The surface that concerns us, the patch our binder came to cover, was made mostly of loops, with a few residues contributed by helices. It belonged to a Bro-N domain-containing protein from Bacteroidales, and the sequence used may be just one domain of that protein.

Here is the target: MENRGYITITGLENKDEQPIVSVKIENGNVWMTKHELARLFGVFVQTIDANVRSIFKSRLLYDGDVTTTEKQDKSIVTYYNLEAIIFLSFRINTYCTKLFREWVLNSLCEHKRLQEKKPEVLVVFNPGSNRTTISYN

And here is the starting binder, a nanobody of 119 residues: EVQLVESGGGLVQPGGSLRLSCAASGFNLEYYFMSWVRQAPGKGLEWVATIGMAPGDTDYVDSVKGRFTISRDNAKKSLYLQMNSLRAEDTAVYYCAKLKNGPYEIEYRGQGTLVTVSS

Here is the predicted structure of the unmutated complex.
């Protein structure tokens, strides 16, 4: 699967710098395998499996809404979207999940701050027109 | 500098218990998979147990499942191995190991602590 975005955490070994969470969203989403999620969050793959099964069993998310599959050679690969990844990050308690959750919260707060920034309303008259154009600053 | 110092080994009778400790320094224990491996006299290294970053995220070699418990204390920068129901075949030098890239590749190991299980 190509153009599925990514989530990476770098700088964990460098005590003099803060770790960096890098997220690339493609077509409004990020799609990751359970093995990639296990690596990202610092847990065994069976921990990802158990949490995914628990989420679907409890009907917090539905597999049809947050997964897609792709045939690779003789196997089927399942990808989990950003919503599933975020749910997993709140169920699993590692330093890596904490960093990702902080990235999520900071991203939400920055987005809300930009949405709450009031544009200046400009009234523009075009000579020879009865229309008023309103533009935002 | 990464340092791993094992302690808690000794002589114990079959069916007995020991708790091994590993003091870690030079890195943040909390960011890594950690393992116990062992080497019986005249044998190669055998993987015993690995713990991931999450509490309870553990895996064990079949021969020790239900008898050994790996744990960590990130605040004390320590790794532990609780060994119960010890058997003669558990006799080995036990090493604490820091893993490099997930749960499989040893990057550093300590000097080891000897466990002898004998009547």
């Amino acid at each position: 699967m190509e153009n599925r975005g990514y989530i990476t955490i770098t700088g964990l070994e460098n005590k003099d710098e803060q770790p960096i969470v890098s997220v690339k969203i493609e077509n409004g989403n990020v799609w990751m395998t359970k093995h990639e999620l296990a690596r990202l969050f610092g847990v065994f793959v069976q921990t990802i499996d158990a949490n995914v099964r628990s989420i679907f069993k409890s009907r917090l998310l539905y597999d049809g809404d947050v997964t897609t599959t792709e045939k690779q050679d003789k196997s089927i690969v399942t990808y989990y979207n950003l919503e599933a990844i975020i749910f997993l990050s709140f169920r699993i308690n590692t330093y890596c999940t904490k960093l990702f959750r902080e990235w999520v919260l900071n991203s939400l707060c920055e987005h809300k701050r930009l949405q709450e920034k009031k544009p200046e309303v400009l009234v523009v008259f075009n000579p020879g027109s009865n229309r008023t154009t309103i533009s935002y600053n | 500098e990464v340092q791993l110092v094992e302690s808690g080994g000794g002589l114990v009778q079959p069916g007995g218990s020991l708790r091994l400790s590993c003091a870690a320094s030079g890195f943040n224990l909390e960011y890594y998979f950690m393992s116990w491996v062992r080497q019986a006299p005249g044998k190669g290294l055998e993987w015993v147990a690995t713990i991931g970053m999450a509490p309870g995220d553990t895996d064990y070699v079949d021969s020790v499942k239900g008898r050994f418990t790996i744990s960590r204390d990130n605040a004390k920068k320590s790794l532990y191995l609780q060994m119960n129901s010890l058997r003669a075949e558990d006799t080995a030098v036990y090493y604490c190991a820091k893993l490099k890239n997930g749960p499989y590749e040893i990057e550093y190991r300590g000097q080891g602590t000897l466990v002898t299980v004998s009547s």

Nothing was measured at the bench: every structure and every effect on binding was a computed prediction. Residues are numbered sequentially along each chain, with no antibody numbering scheme. Each variant was made by substitution in the running best, which at first was the starting design, a binder that could not be placed on the target with confidence.

We began with G52A, in CDR2, which was predicted to make the binder far superior to the starting design. A defined complex now emerged, with the alanine resting against the target's V43 and F44. Its methyl group plausibly filled a small hydrophobic space, and replacing a flexible glycine may also have steadied the loop. This variant became the running best.

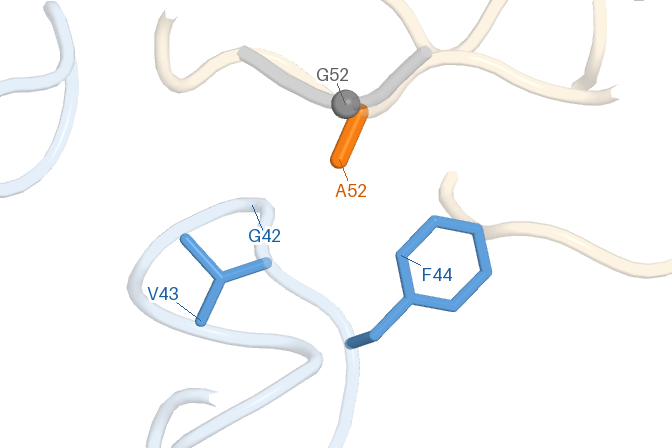
G52A beside target G42, V43 and F44, with the old side chain in gray, the new one in orange and the target's residues in blue. Each close-up shows one of several predicted models, with close polar atoms joined by dashes; the text goes by what most predictions agree on, which may be fewer bonds.

Next to be evaluated were F33Y in CDR1 and D57I in CDR2. This binder was predicted to bind far more weakly than the running best, and was dropped. F33 had lain against the target's G42, V43 and F44, while D57 had touched target F44 and hydrogen-bonded to its backbone and to target T47. Afterwards there was no reliable placement. Isoleucine cannot make those side-chain hydrogen bonds, and tyrosine's hydroxyl may have crowded a close fit, but the two effects could not be separated.

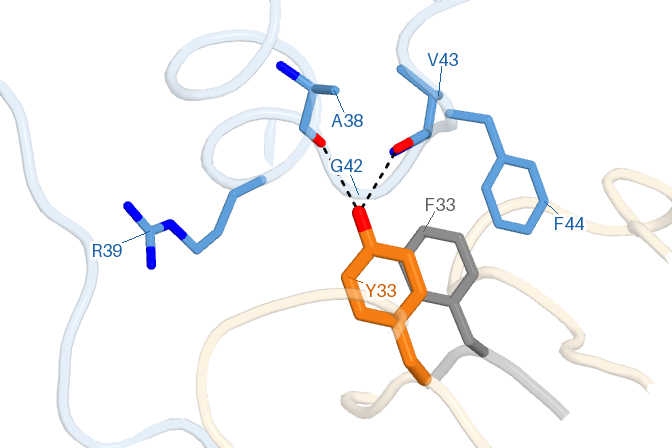
F33Y, with target A38, R39, G42, V43 and F44.

For L99D, in CDR3, the short version was that predicted binding moved neither up nor down to speak of. Neither leucine nor aspartate kept in contact with the target. A salt bridge appeared elsewhere, between binder E105 and target R39, but brought no evident net benefit, so leucine stayed.

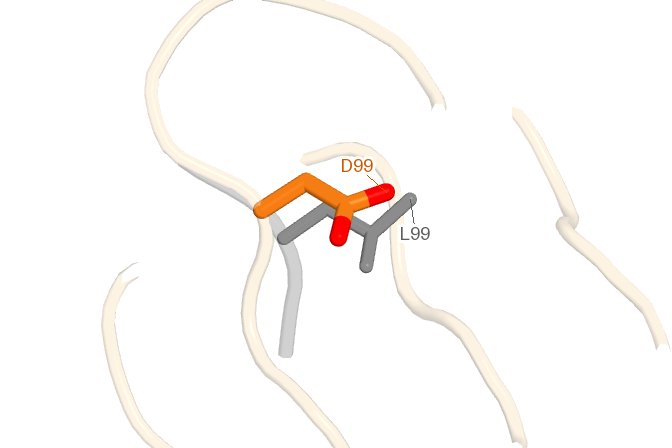
L99D, with no target residue near enough to be drawn.

Then came T50F, in CDR2, and its consequence was that modelled binding worsened. Threonine had sat against the target's F44, and phenylalanine did too. Pairing aromatic rings can look attractive, but the larger side chain may have fitted poorly around a residue that other binder side chains already surrounded. Threonine was retained.

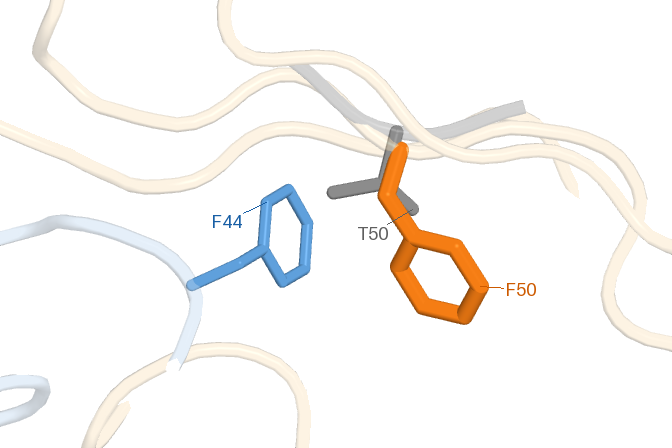
T50F next to target F44.

As a result of Y32A in CDR1 and P55Q in CDR2, a great deal of predicted affinity was lost. Y32 had only grazed the target's L12 and E13, and P55 had just reached its N93, yet without them the binder had no convincing position. Such light contacts hardly explained the loss. The tyrosine's bulk or the proline's rigidity may have supported the shape of the loops, and neither substitution was kept.

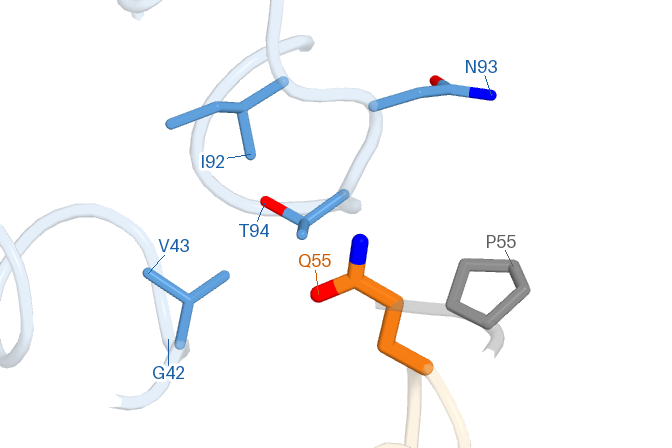
P55Q, with target G42, V43, I92, N93 and T94.

Let's talk about D57T. In the prediction it hurt binding badly, and it was discarded. Aspartate had hydrogen-bonded to the target's F44 backbone and T47, whereas with threonine no dependable complex formed. Here position 57 changed alone, so being small and polar was evidently not enough. The site probably needed the carboxylate, whose oxygens can accept hydrogen bonds from a backbone amide and a hydroxyl at once.

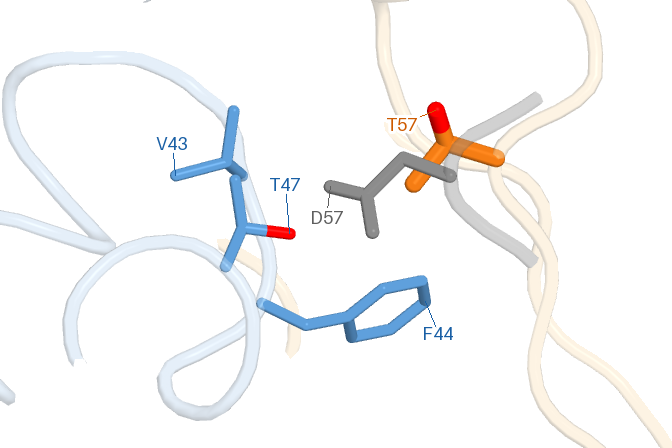
D57T alongside target V43, F44 and T47.

In terms of computed binding, N101Y in CDR3 made the binder inferior to the running best. Asparagine had merely brushed the target's R39, while tyrosine leaned on target L12 and E13 and hydrogen-bonded to the latter. Those added contacts did not explain the decline, a reminder that a busier interface need not be a better one. Asparagine remained.

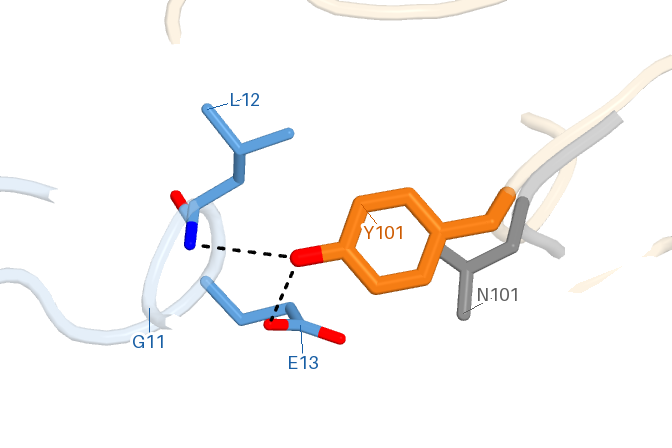
N101Y near target G11, L12 and E13.

When D57P was evaluated, the binder was expected to bind far more weakly than the running best. The aspartate's hydrogen bonds to the target's F44 backbone and T47 were beyond a proline side chain, and the binder's placement became uncertain. Proline may also have distorted CDR2, although losing the carboxylate was the explanation it shared with threonine. The variant was set aside.

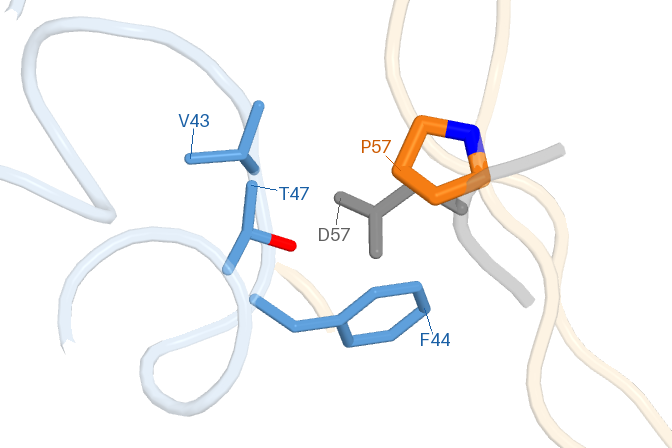
D57P, with target V43, F44 and T47.

To sum up Y32N, in CDR1: predicted binding stayed about level. Tyrosine's glancing contact with target L12 and E13 became an equally faint one with E13 alone. Elsewhere, binder F33 lost contact with target F44, binder M53 lost target Y95, and binder K77 came near the similarly charged target K15. Those shifts looked unfavorable but did not show in the outcome, and the running best was unchanged.

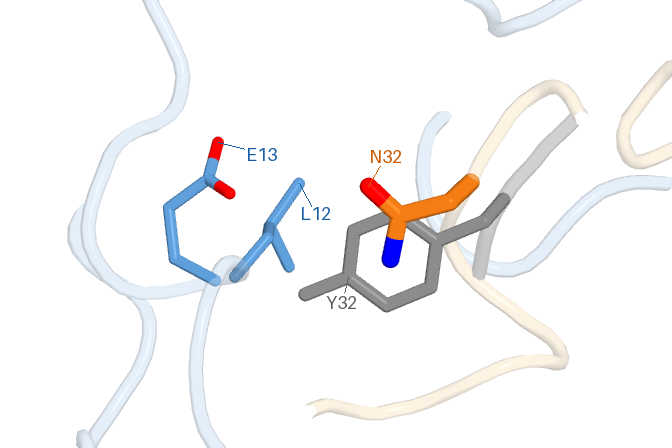
Y32N beside target L12 and E13.

We turned to Y104D, in CDR3, and here modelled binding improved. Neither residue made a lasting contact with the target, so the contacts offered no explanation. An effect on loop conformation or longer-range electrostatics was conceivable, but only a guess. The running best now carried G52A and Y104D.

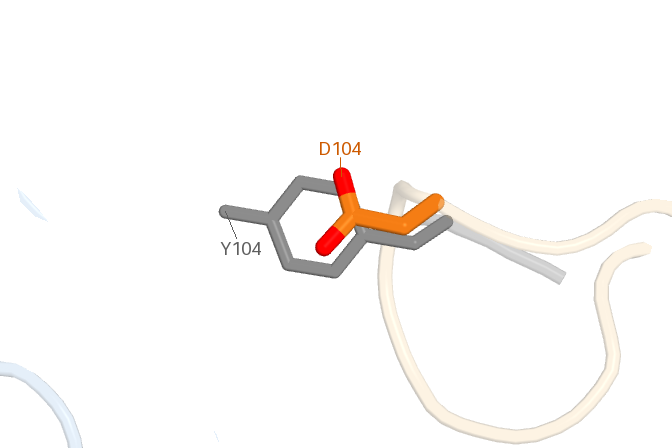
Y104D, with no target residue within drawing distance.

With Y31E, in CDR1, predicted affinity toward the target was lost to a clear degree. Tyrosine had touched both L12 and Y95 of the target, while glutamate kept only Y95. The shorter, negatively charged side chain was probably a poorer partner for that hydrophobic leucine, and it was not carried forward.

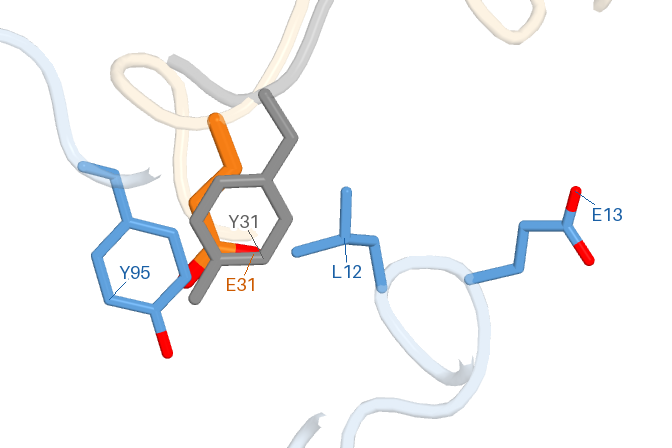
Y31E, with target L12, E13 and Y95.

Now consider M53S together with D57I, both in CDR2. The pair was predicted to hurt binding severely, and was rejected. M53 had nestled against the target's G42, T94 and C96, with a backbone-to-backbone hydrogen bond to G42. D57 had touched target V43 and F44 while hydrogen-bonding to the F44 backbone and T47. The variant had no trustworthy placement. Serine could in principle keep a backbone bond, though it could hardly fill methionine's space. Still, losing the aspartate might have been enough by itself.

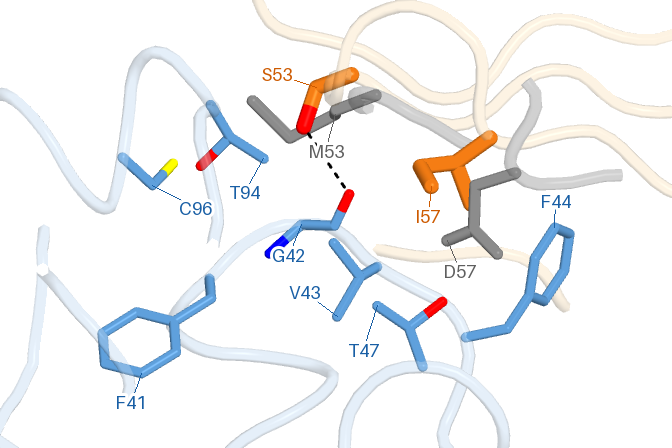
M53S and D57I among target F41, G42, V43, F44, T47, T94 and C96.

N28Y in CDR1 and A52M in CDR2 together made the binder far inferior to the running best in predicted binding. N28 had hydrogen-bonded to target E13, and A52 had fitted against target V43 and F44. With both replaced, no clear binding arrangement emerged. Methionine may have overfilled a space suited to a methyl group, but the change at position 28 could also have mattered. Both were left behind.

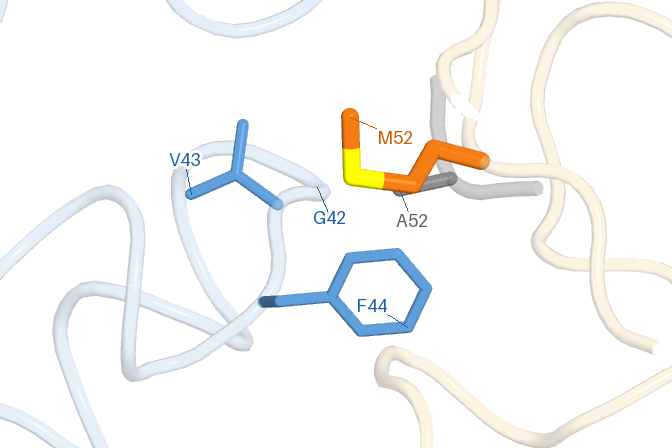
A52M next to target G42, V43 and F44.

Another variant combined D57W in CDR2 with P103M in CDR3, and it was computed to bind far more weakly than the running best. Both original residues had touched the target's F44, with the aspartate also supplying its hydrogen bonds, and the new binder could not be positioned reliably. That fitted a need for aspartate at 57, while leaving the cost of P103M unknown. The running best stood.

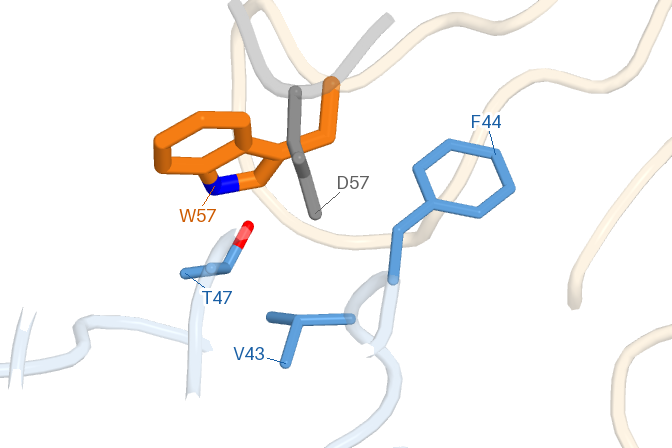
D57W, with target V43, F44 and T47.

For the reversion A52G, the direction of predicted binding was steeply downward. Alanine's close contact with target V43 and F44 gave way to glycine's marginal touch on target G42 and F44. A new hydrogen bond from binder Y31 to target Y95 did not compensate. That one methyl group had now mattered in both directions, and alanine was kept.

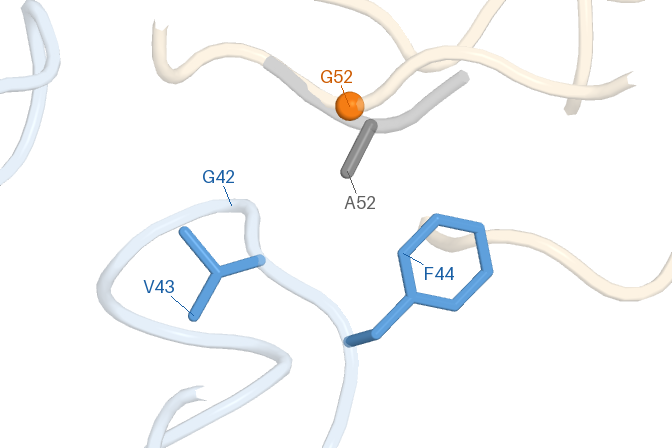
A52G beside target G42, V43 and F44.

That brought us to Y31R and Y32H, in CDR1, whose joint consequence was that predicted binding improved. Arginine kept tyrosine's contacts with target L12 and Y95, reached target P19 as well, and hydrogen-bonded to Y95. Histidine stayed against target E13, though without the hydrogen bond that Y32 had been making in the running best. Binder E30 also gained contact with target Y95. Arginine's long hydrocarbon stem and polar tip plausibly suited this mixed surface better than the shorter glutamate had, but neither substitution was tested alone. Both joined the running best.

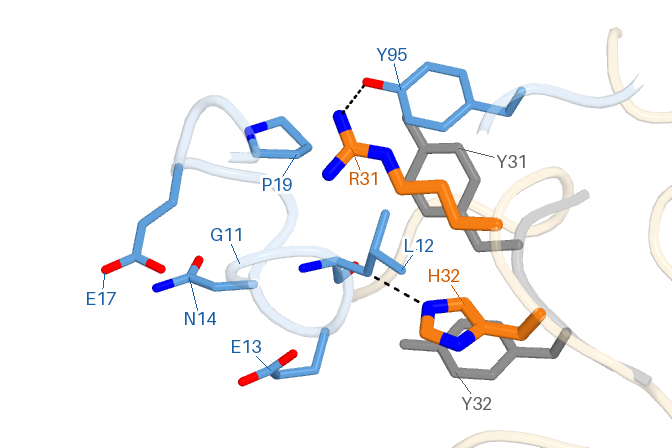
Y31R and Y32H, with target residues including L12, E13, P19 and Y95.

As a result of E30W, in CDR1, expected affinity fell. Tryptophan lay against the target's Y95 just as glutamate had, while binder P103 lost its contact with target F44. The bulky ring may have shifted the binder at the expense of that other contact. Glutamate was retained.

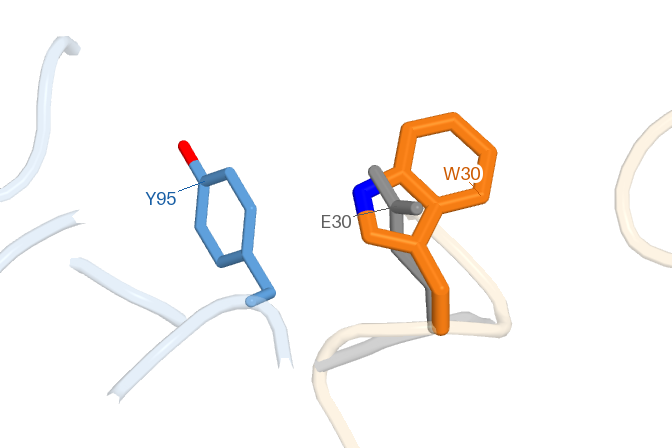
E30W next to target Y95.

The best design overall therefore carried Y31R, Y32H, G52A and Y104D. It was predicted to bind far better than the start, although its modelled interface was only moderately confident.

Here is its sequence: EVQLVESGGGLVQPGGSLRLSCAASGFNLERHFMSWVRQAPGKGLEWVATIAMAPGDTDYVDSVKGRFTISRDNAKKSLYLQMNSLRAEDTAVYYCAKLKNGPDEIEYRGQGTLVTVSS

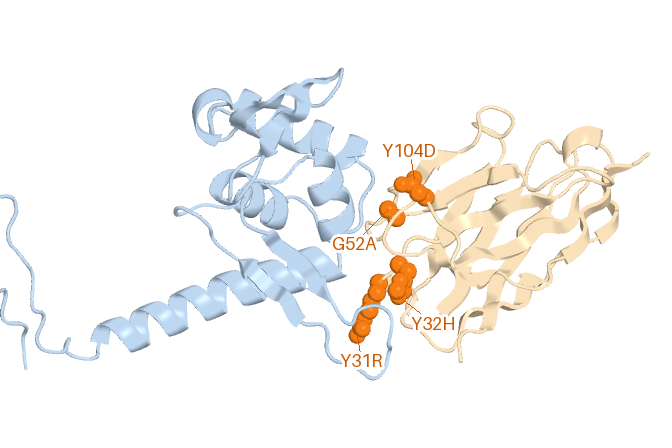
The whole final complex, with the target in pale blue, the binder in pale orange and the side chains that differ from the start as orange spheres.

So what did this target want from a binder? The predictions favored, above all, a close fit around its loop of G42, V43 and F44. On the binder, that meant a small alanine at 52 and an aspartate at 57, hydrogen-bonded to the target's F44 backbone and T47. Binder F33, T50, D59 and P103 completed the setting for target F44, while binder M53 spanned target G42, T94 and C96, and the backbone of binder N101 hydrogen-bonded to target R39. Of those supporting positions, only 50 and 101 were tested alone.

Toward the target's L12, P19 and Y95, the predictions favored a long side chain able both to pack and to hydrogen-bond, namely arginine at binder position 31, accompanied by histidine at 32. They also favored aspartate at 104, for reasons the contacts did not reveal. What they advised against was replacing the binder's D57, returning 52 to glycine or perhaps enlarging it, putting glutamate at 31, and adding bulky aromatic rings at 30, 50 or 101.